Substitutions in a nanobody against a bacterial hydrolase

The target is a bacterial hydrolase, or possibly one domain of it: MSTSKNKNRPKVIAVDFDGTLCKFDFPKIGKQLKEHKELLKILINLKKKGHKLILWTNRGDNEKYPVLSQAIKWCSDKGLEFDAVNENLKNQKKISGYSPKIMADIYIDDKCLEFGNLNSQNNTLKFLKKL

The starting nanobody, numbered sequentially along its chain, is: QVQLVESGGGLVQAGGSLRLSCAASGRTSDLKSMAWFRQAPGKEREFVAAVFFTGGTFYADSVKGRFTISRDNAKNTVFLQMNSLKPEDTAVYYCAADTRYRSFNKAEKYDYWGQGTQVTVSS

In silico complex, binder last:
């Protein structure tokens, strides 16, 4: 009868921006299709539930083209705020040395192929063989 | 645990210049943005300028081309160079800082505030 909620532990989710939260229209921020809007709402709710979000994007800032800051503002204005941007969460930094790959439990990116189970492995292998 | 102290305010003639400073102390390693807001008597606090942790800078339309925000990361100090000052720039200028990755031009997105410094531009 006494039950632990350990199975629902928070996840770290790395999320791309262009092509994932909106259509790809770099350096502009593209339109949101139905699925982009739904993803944004789901991520807001996941963060409310205690999951951690990392924005992992090719966008950067320079003095002339601050396209990363613009994306962060755009997300924030829509209620989506990140725990880290293009870097590991602070406590994950203590766990490993430097690597350019972001440490996350889940990666959401429009340019990914799934390989986490046998069915997705088979589909991905078929796709790659046809290239 | 972040304290902000503004300095550099004062009285200046229209067309003149002032440089404001905001020194941050305490737990400053987590700062993601610092900004200037201003408030004239009887008006709401308004965004002036921000600098993001990546070096990106942003300005209200009313100050573009006249004001420059910069940051000295080694000392956690933000500056606002105010040139071509107008009587309409008269206000208390507040430094603000935030430790989260969020919007930079909304006062409610800033957790830390200085006490403000008065800028008075006479005609």

All structures and outcomes here are computed by a prediction model, not measured in an assay.

What does S103N do to the starting design, our first reference? In the binder's CDR3, S103 hydrogen-bonds to target D77 and, through its backbone, to target S76, both on a helix.

Prediction: The candidate ranks far lower, and the model cannot place it reliably. Asparagine is also polar, but may be too bulky this close to the helix.

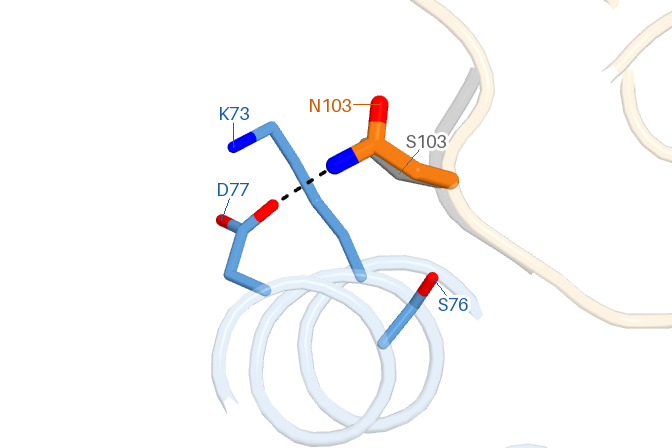
S103N near target K73, S76 and D77, with the old side chain gray, the new one orange and target residues blue. Throughout, dashed lines are the polar contacts of just the one model drawn; the description keeps to bonds found in a majority of the models.

How does R102A/F104L fare? In CDR3, R102 rests against target E81 and F104 against target K73.

Prediction: Binding is expected to be greatly impaired. No dependable pose emerges. Both substitutions shrink a packing side chain, and their effects cannot be separated.

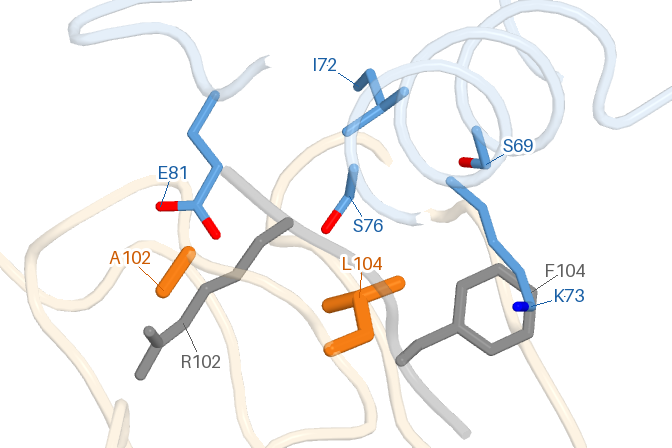
R102A/F104L near target I72, K73, S76 and E81.

What about Y101G/R102L? Y101, also in CDR3, lies on the target loop residues D83, A84 and V85 and hydrogen-bonds to target E87. R102 touches target E81.

Prediction: This pair is far inferior by the score, with an uncertain binding position. Losing a ring and a positive charge plausibly weakens the hold on this acidic loop, though either substitution could be responsible.

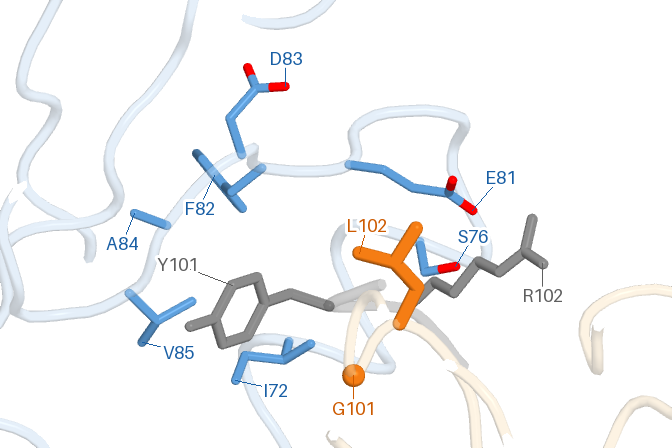
Y101G/R102L laid onto the reference pose, near target E81, D83, A84 and V85.

What happens with S103Q, at the serine that bonds to target S76 and D77?

Prediction: It ranks far below the reference and has no trustworthy pose. Two larger amides have now given the same result, suggesting that space at binder position 103 is tight.

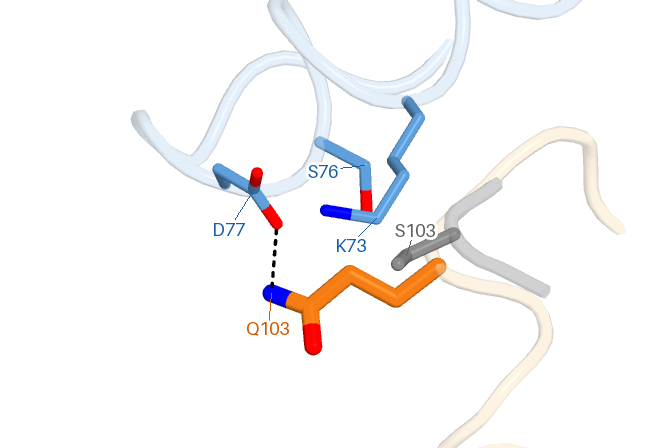
S103Q near target K73, S76 and D77.

How does S29A/N105F compare? S29 in CDR1 has no consistent contact with the target, and N105 in CDR3 only grazes target K73.

Prediction: The pair is predicted to impair binding severely, leaving the complex poorly defined. The sparse original contacts do not explain this, and neither substitution is tested alone.

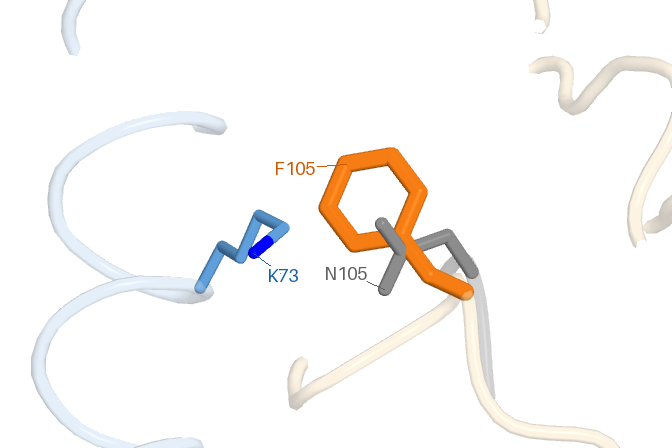
N105F laid onto the reference pose, beside target K73.

What is the effect of F104E, which puts an acid where the binder's ring packs against target K73?

Prediction: The score is far inferior, and no convincing pose forms. Glutamate could in principle pair with lysine, but the ring's contact with the lysine's hydrocarbon stem may matter more. Nearby target D77 could also repel an acid here.

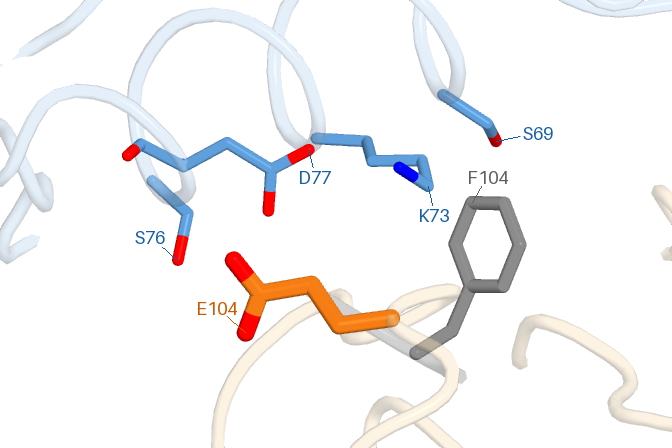
F104E laid onto the reference pose, near target K73, S76 and D77.

What does Y101D do? The binder's tyrosine covers target D83, A84 and V85 and bonds to target E87.

Prediction: This candidate ranks far lower, with no reliable placement. Aspartate offers little surface for packing and brings negative charge toward two target acids, so both size and charge probably count against it.

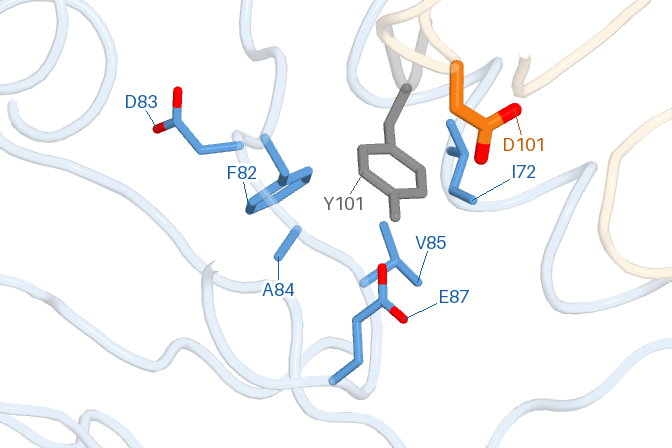
Y101D laid onto the reference pose, near target D83, A84, V85 and E87.

How does F58L fare? F58, in CDR2, sits against target P66 and the helix residues S69 and Q70.

Prediction: Binding is predicted to be impaired, though less drastically than in the earlier candidates. The pose is again uncertain. Leucine is hydrophobic too, but a flat ring may fit this surface better than a branched chain.

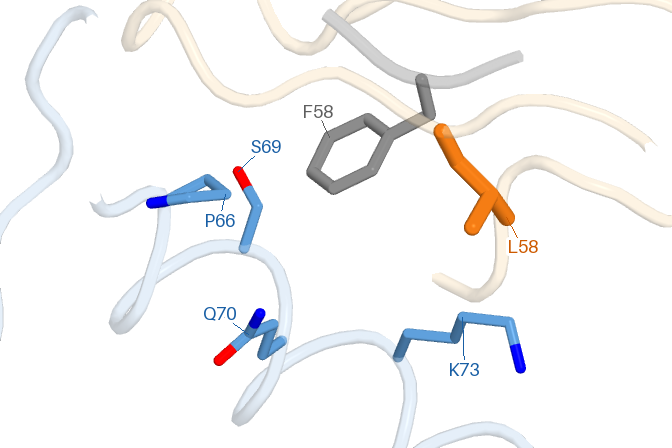
F58L near target P66, S69 and Q70.

What comes of R102Y, which replaces the binder arginine lying against target E81?

Prediction: It falls far down the ranking, and the model settles on no clear complex. Tyrosine keeps the bulk but drops the positive charge, so size alone seems insufficient beside this glutamate.

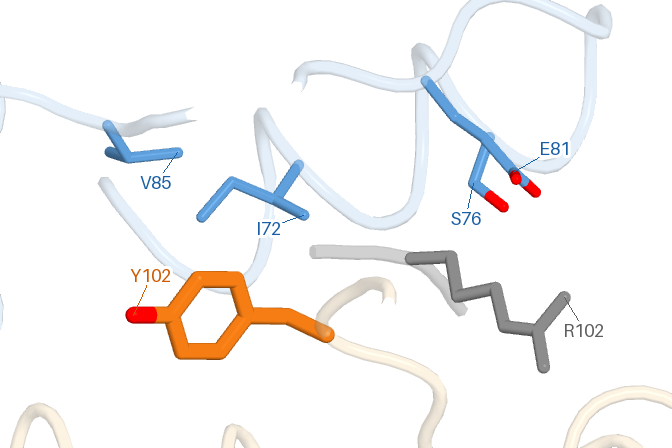
R102Y laid onto the reference pose, near target I72, S76 and E81.

What about Y101W, at the tyrosine that packs on target D83, A84 and V85 and bonds to target E87?

Prediction: The substitution is predicted to improve binding, and this candidate becomes the reference. W101 keeps target A84 and V85 and reaches I72 on the helix, giving up D83 and the bond to E87. The larger ring appears to span a hydrophobic patch between helix and loop, which may be worth more than the hydrogen bond.

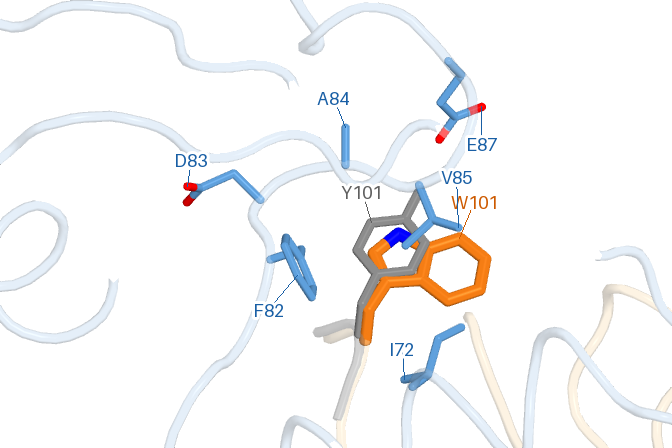
Y101W near target I72, D83, A84, V85 and E87.

How does R102K compare, exchanging one positive side chain for another where the binder meets target E81?

Prediction: Lysine is far inferior by the score and yields no dependable pose. Charge alone is apparently insufficient too. Arginine's reach and flat, charged tip may both be needed.

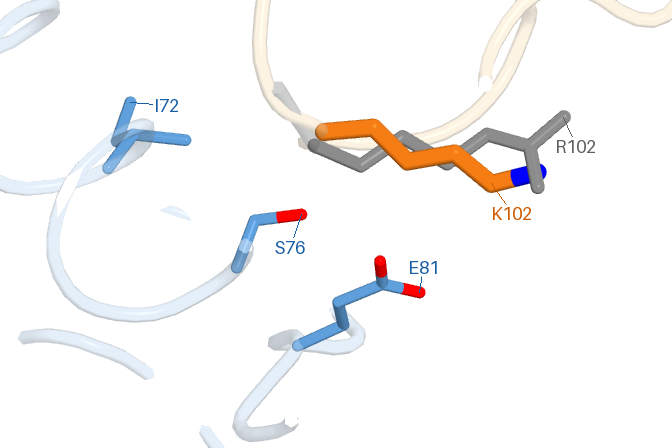
R102K near target I72, S76 and E81.

What does K106P do? K106, in CDR3, forms a salt bridge with target D77.

Prediction: The candidate ranks lower. P106 makes no lasting target contact, and the salt bridge from binder K109 to target E81 also disappears, although binder G56 gains a backbone hydrogen bond to target D61. Proline removes a charge and restricts the backbone, which may disturb the rest of CDR3.

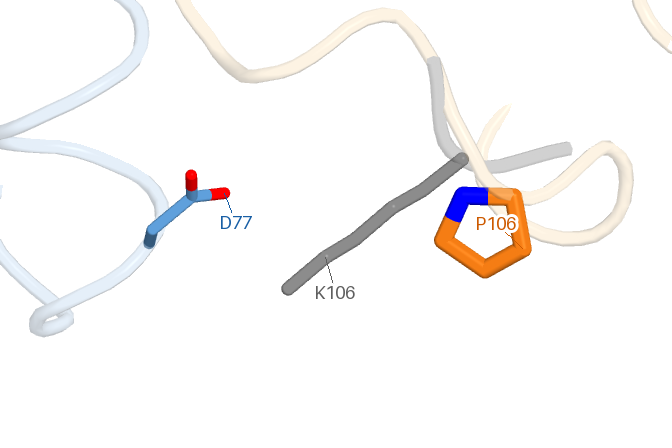
K106P beside target D77.

What happens with W101N/K106Y? Binder W101 packs on target I72, A84 and V85, while K106 pairs with target D77.

Prediction: A large loss of binding is expected. N101 touches target V85 and bonds to the backbone of target F82, but leaves I72 and A84. Y106 only brushes target D77. Binder K32 gains a salt bridge to target E87, and G56 a backbone bond to target D61. These gains seemingly cannot replace the lost packing and charge pair, though each substitution's share is unknown.

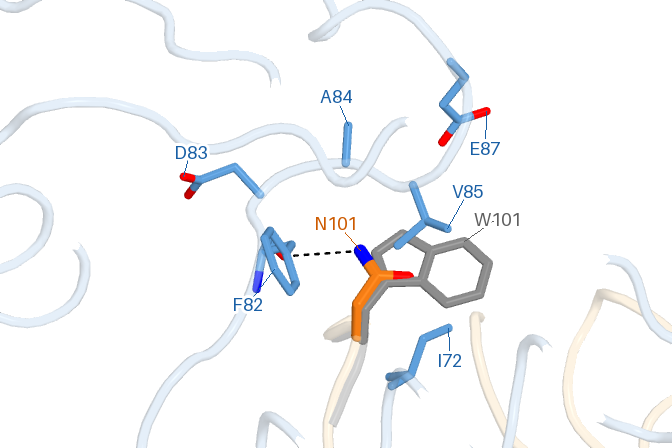
W101N near target I72, F82, A84 and V85.

How does F58H fare, at the CDR2 ring resting on target P66, S69 and Q70?

Prediction: It ranks far higher and takes over as the reference, carrying W101 with it. H58 still packs on target P66 and S69 and adds a hydrogen bond to S69, while binder T54 loses its own bond to that serine. Histidine probably suits this partly polar surface because it combines a flat ring with hydrogen-bonding nitrogens.

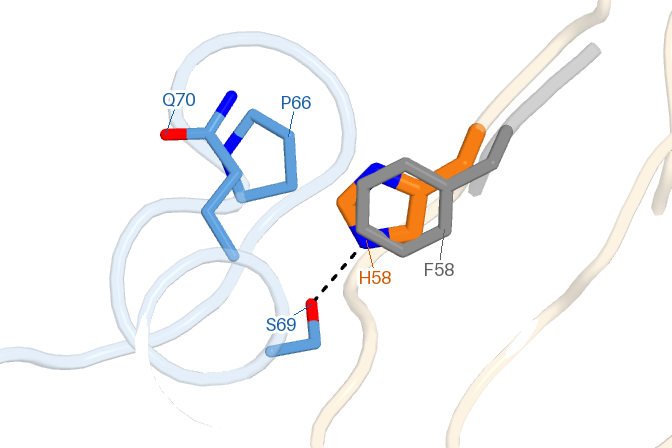
F58H near target P66, S69 and Q70.

What is the effect of S103A/N105D? In the current reference, binder S103 packs on target K73 and bonds to target S76 and D77. N105 makes only slight contact with target K73.

Prediction: The pair is superior by the score, and both substitutions are carried forward. A103 keeps the K73 packing and the backbone bond to S76 but loses the bond to D77. D105 packs against target K73 and forms a salt bridge with it, despite lying near the like charge of target D77. That bridge is a plausible source of the gain, and alanine fits the idea of a cramped site, but neither is tested separately.

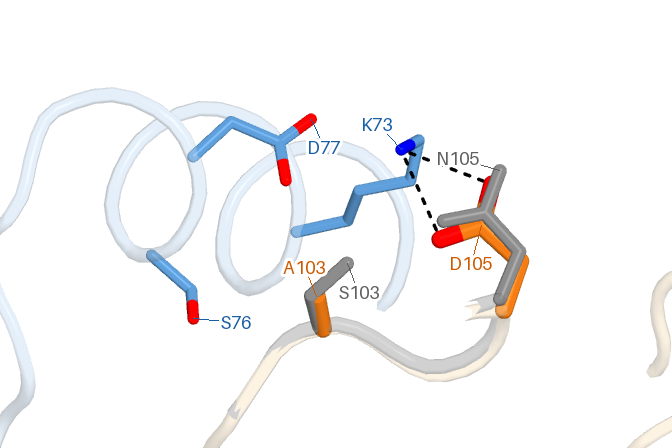
S103A/N105D near target K73, S76 and D77.

What about T54R/T57N in CDR2? T54 hydrogen-bonds to target D61 and packs on target D61 and L68. T57 lightly touches target N62, E63 and P66.

Prediction: Together they are predicted to impair binding. R54 reaches elsewhere, forming a salt bridge with target E87 and a hydrogen bond to the backbone of target V85. N57 only skims target E63 and P66. Threonine's close fit at D61 may be worth more than the new bonds, although N57 could contribute to the loss.

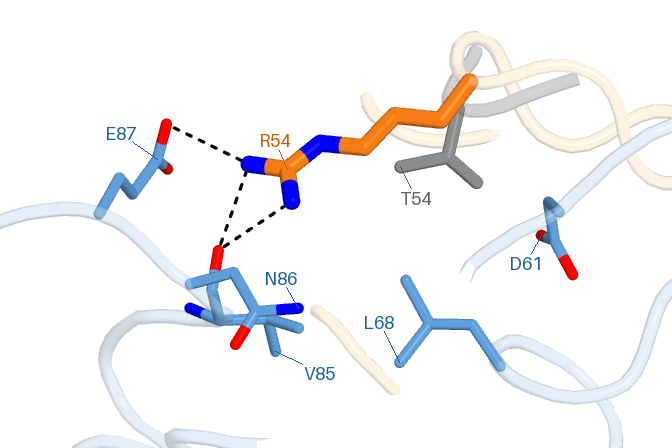
T54R near target D61, L68, V85 and E87.

How does H58F/W101Y compare, restoring two starting residues? Binder H58 now packs on target P66, S69 and Q70 and bonds to S69. W101 covers target I72, A84 and V85.

Prediction: This candidate ranks below the reference. F58 packs on target P66 and S69 without the hydrogen bond, and Y101 resumes its original contacts. Elsewhere in the binder, F53 picks up target I72 and V85 and T54 bonds to target S69, while G56 loses target D61 and A103 loses target K73. The rearrangement appears to compensate only partly.

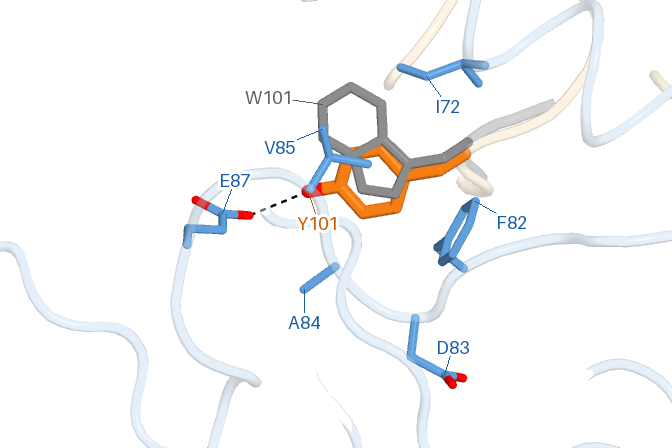
W101Y near target I72, D83, A84, V85 and E87.

What does H58F do alone, replacing the histidine that packs on target P66, S69 and Q70 and bonds to S69?

Prediction: It is far inferior by the score. F58 holds no steady target contact, and binder G56 loses its backbone bond to target D61, supporting a role for histidine in seating CDR2. The drop exceeds that of the double reversion, so the value of W101 may depend on the residue at position 58.

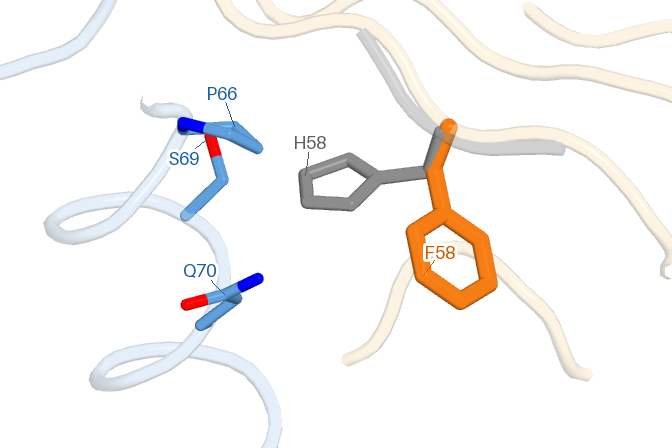
H58F near target P66, S69 and Q70.

The best design carries F58H/Y101W/S103A/N105D. It ranks far above the start and has a confidently predicted interface: QVQLVESGGGLVQAGGSLRLSCAASGRTSDLKSMAWFRQAPGKEREFVAAVFFTGGTHYADSVKGRFTISRDNAKNTVFLQMNSLKPEDTAVYYCAADTRWRAFDKAEKYDYWGQGTQVTVSS

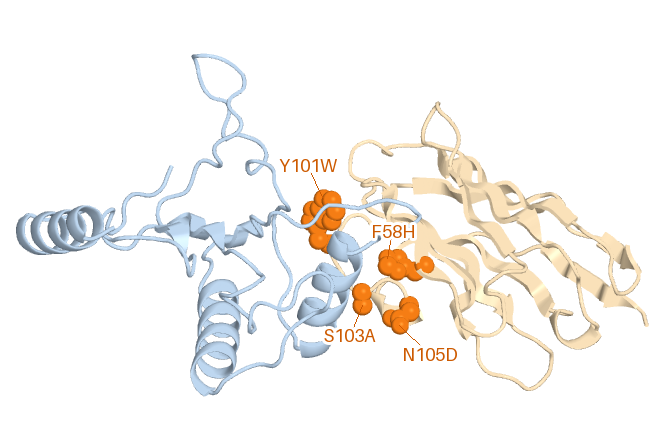
The final complex, with the target pale blue, the binder pale orange and side chains that differ from the start as orange spheres.

The predictions favor a binder that grips the target's helix and neighboring loops with CDR2 and CDR3. In CDR2, they favor histidine at 58, packing and hydrogen-bonding at target S69, and threonine at 54 against target D61. In CDR3, they favor a large aromatic at 101, with tryptophan spanning target I72, A84 and V85 in the best design. Arginine is preferred at 102 beside target E81, a small residue at 103 by target S76, and phenylalanine at 104 on target K73.

Charge pairs complete the modelled interface: binder D105 with target K73, binder K106 with target D77, and binder K109 with target E81. The best design also keeps binder F52 on target S69 and I72, and binder D30 paired with target K90, though D30, F52 and K109 are never varied.

The predictions argue against small or acidic residues at 101, larger amides at 103, glutamate at 104, proline at 106 and leucine at 58. Even a conservative exchange can be costly, as lysine at 102 suggests, and a new salt bridge need not make up for the contacts it displaces.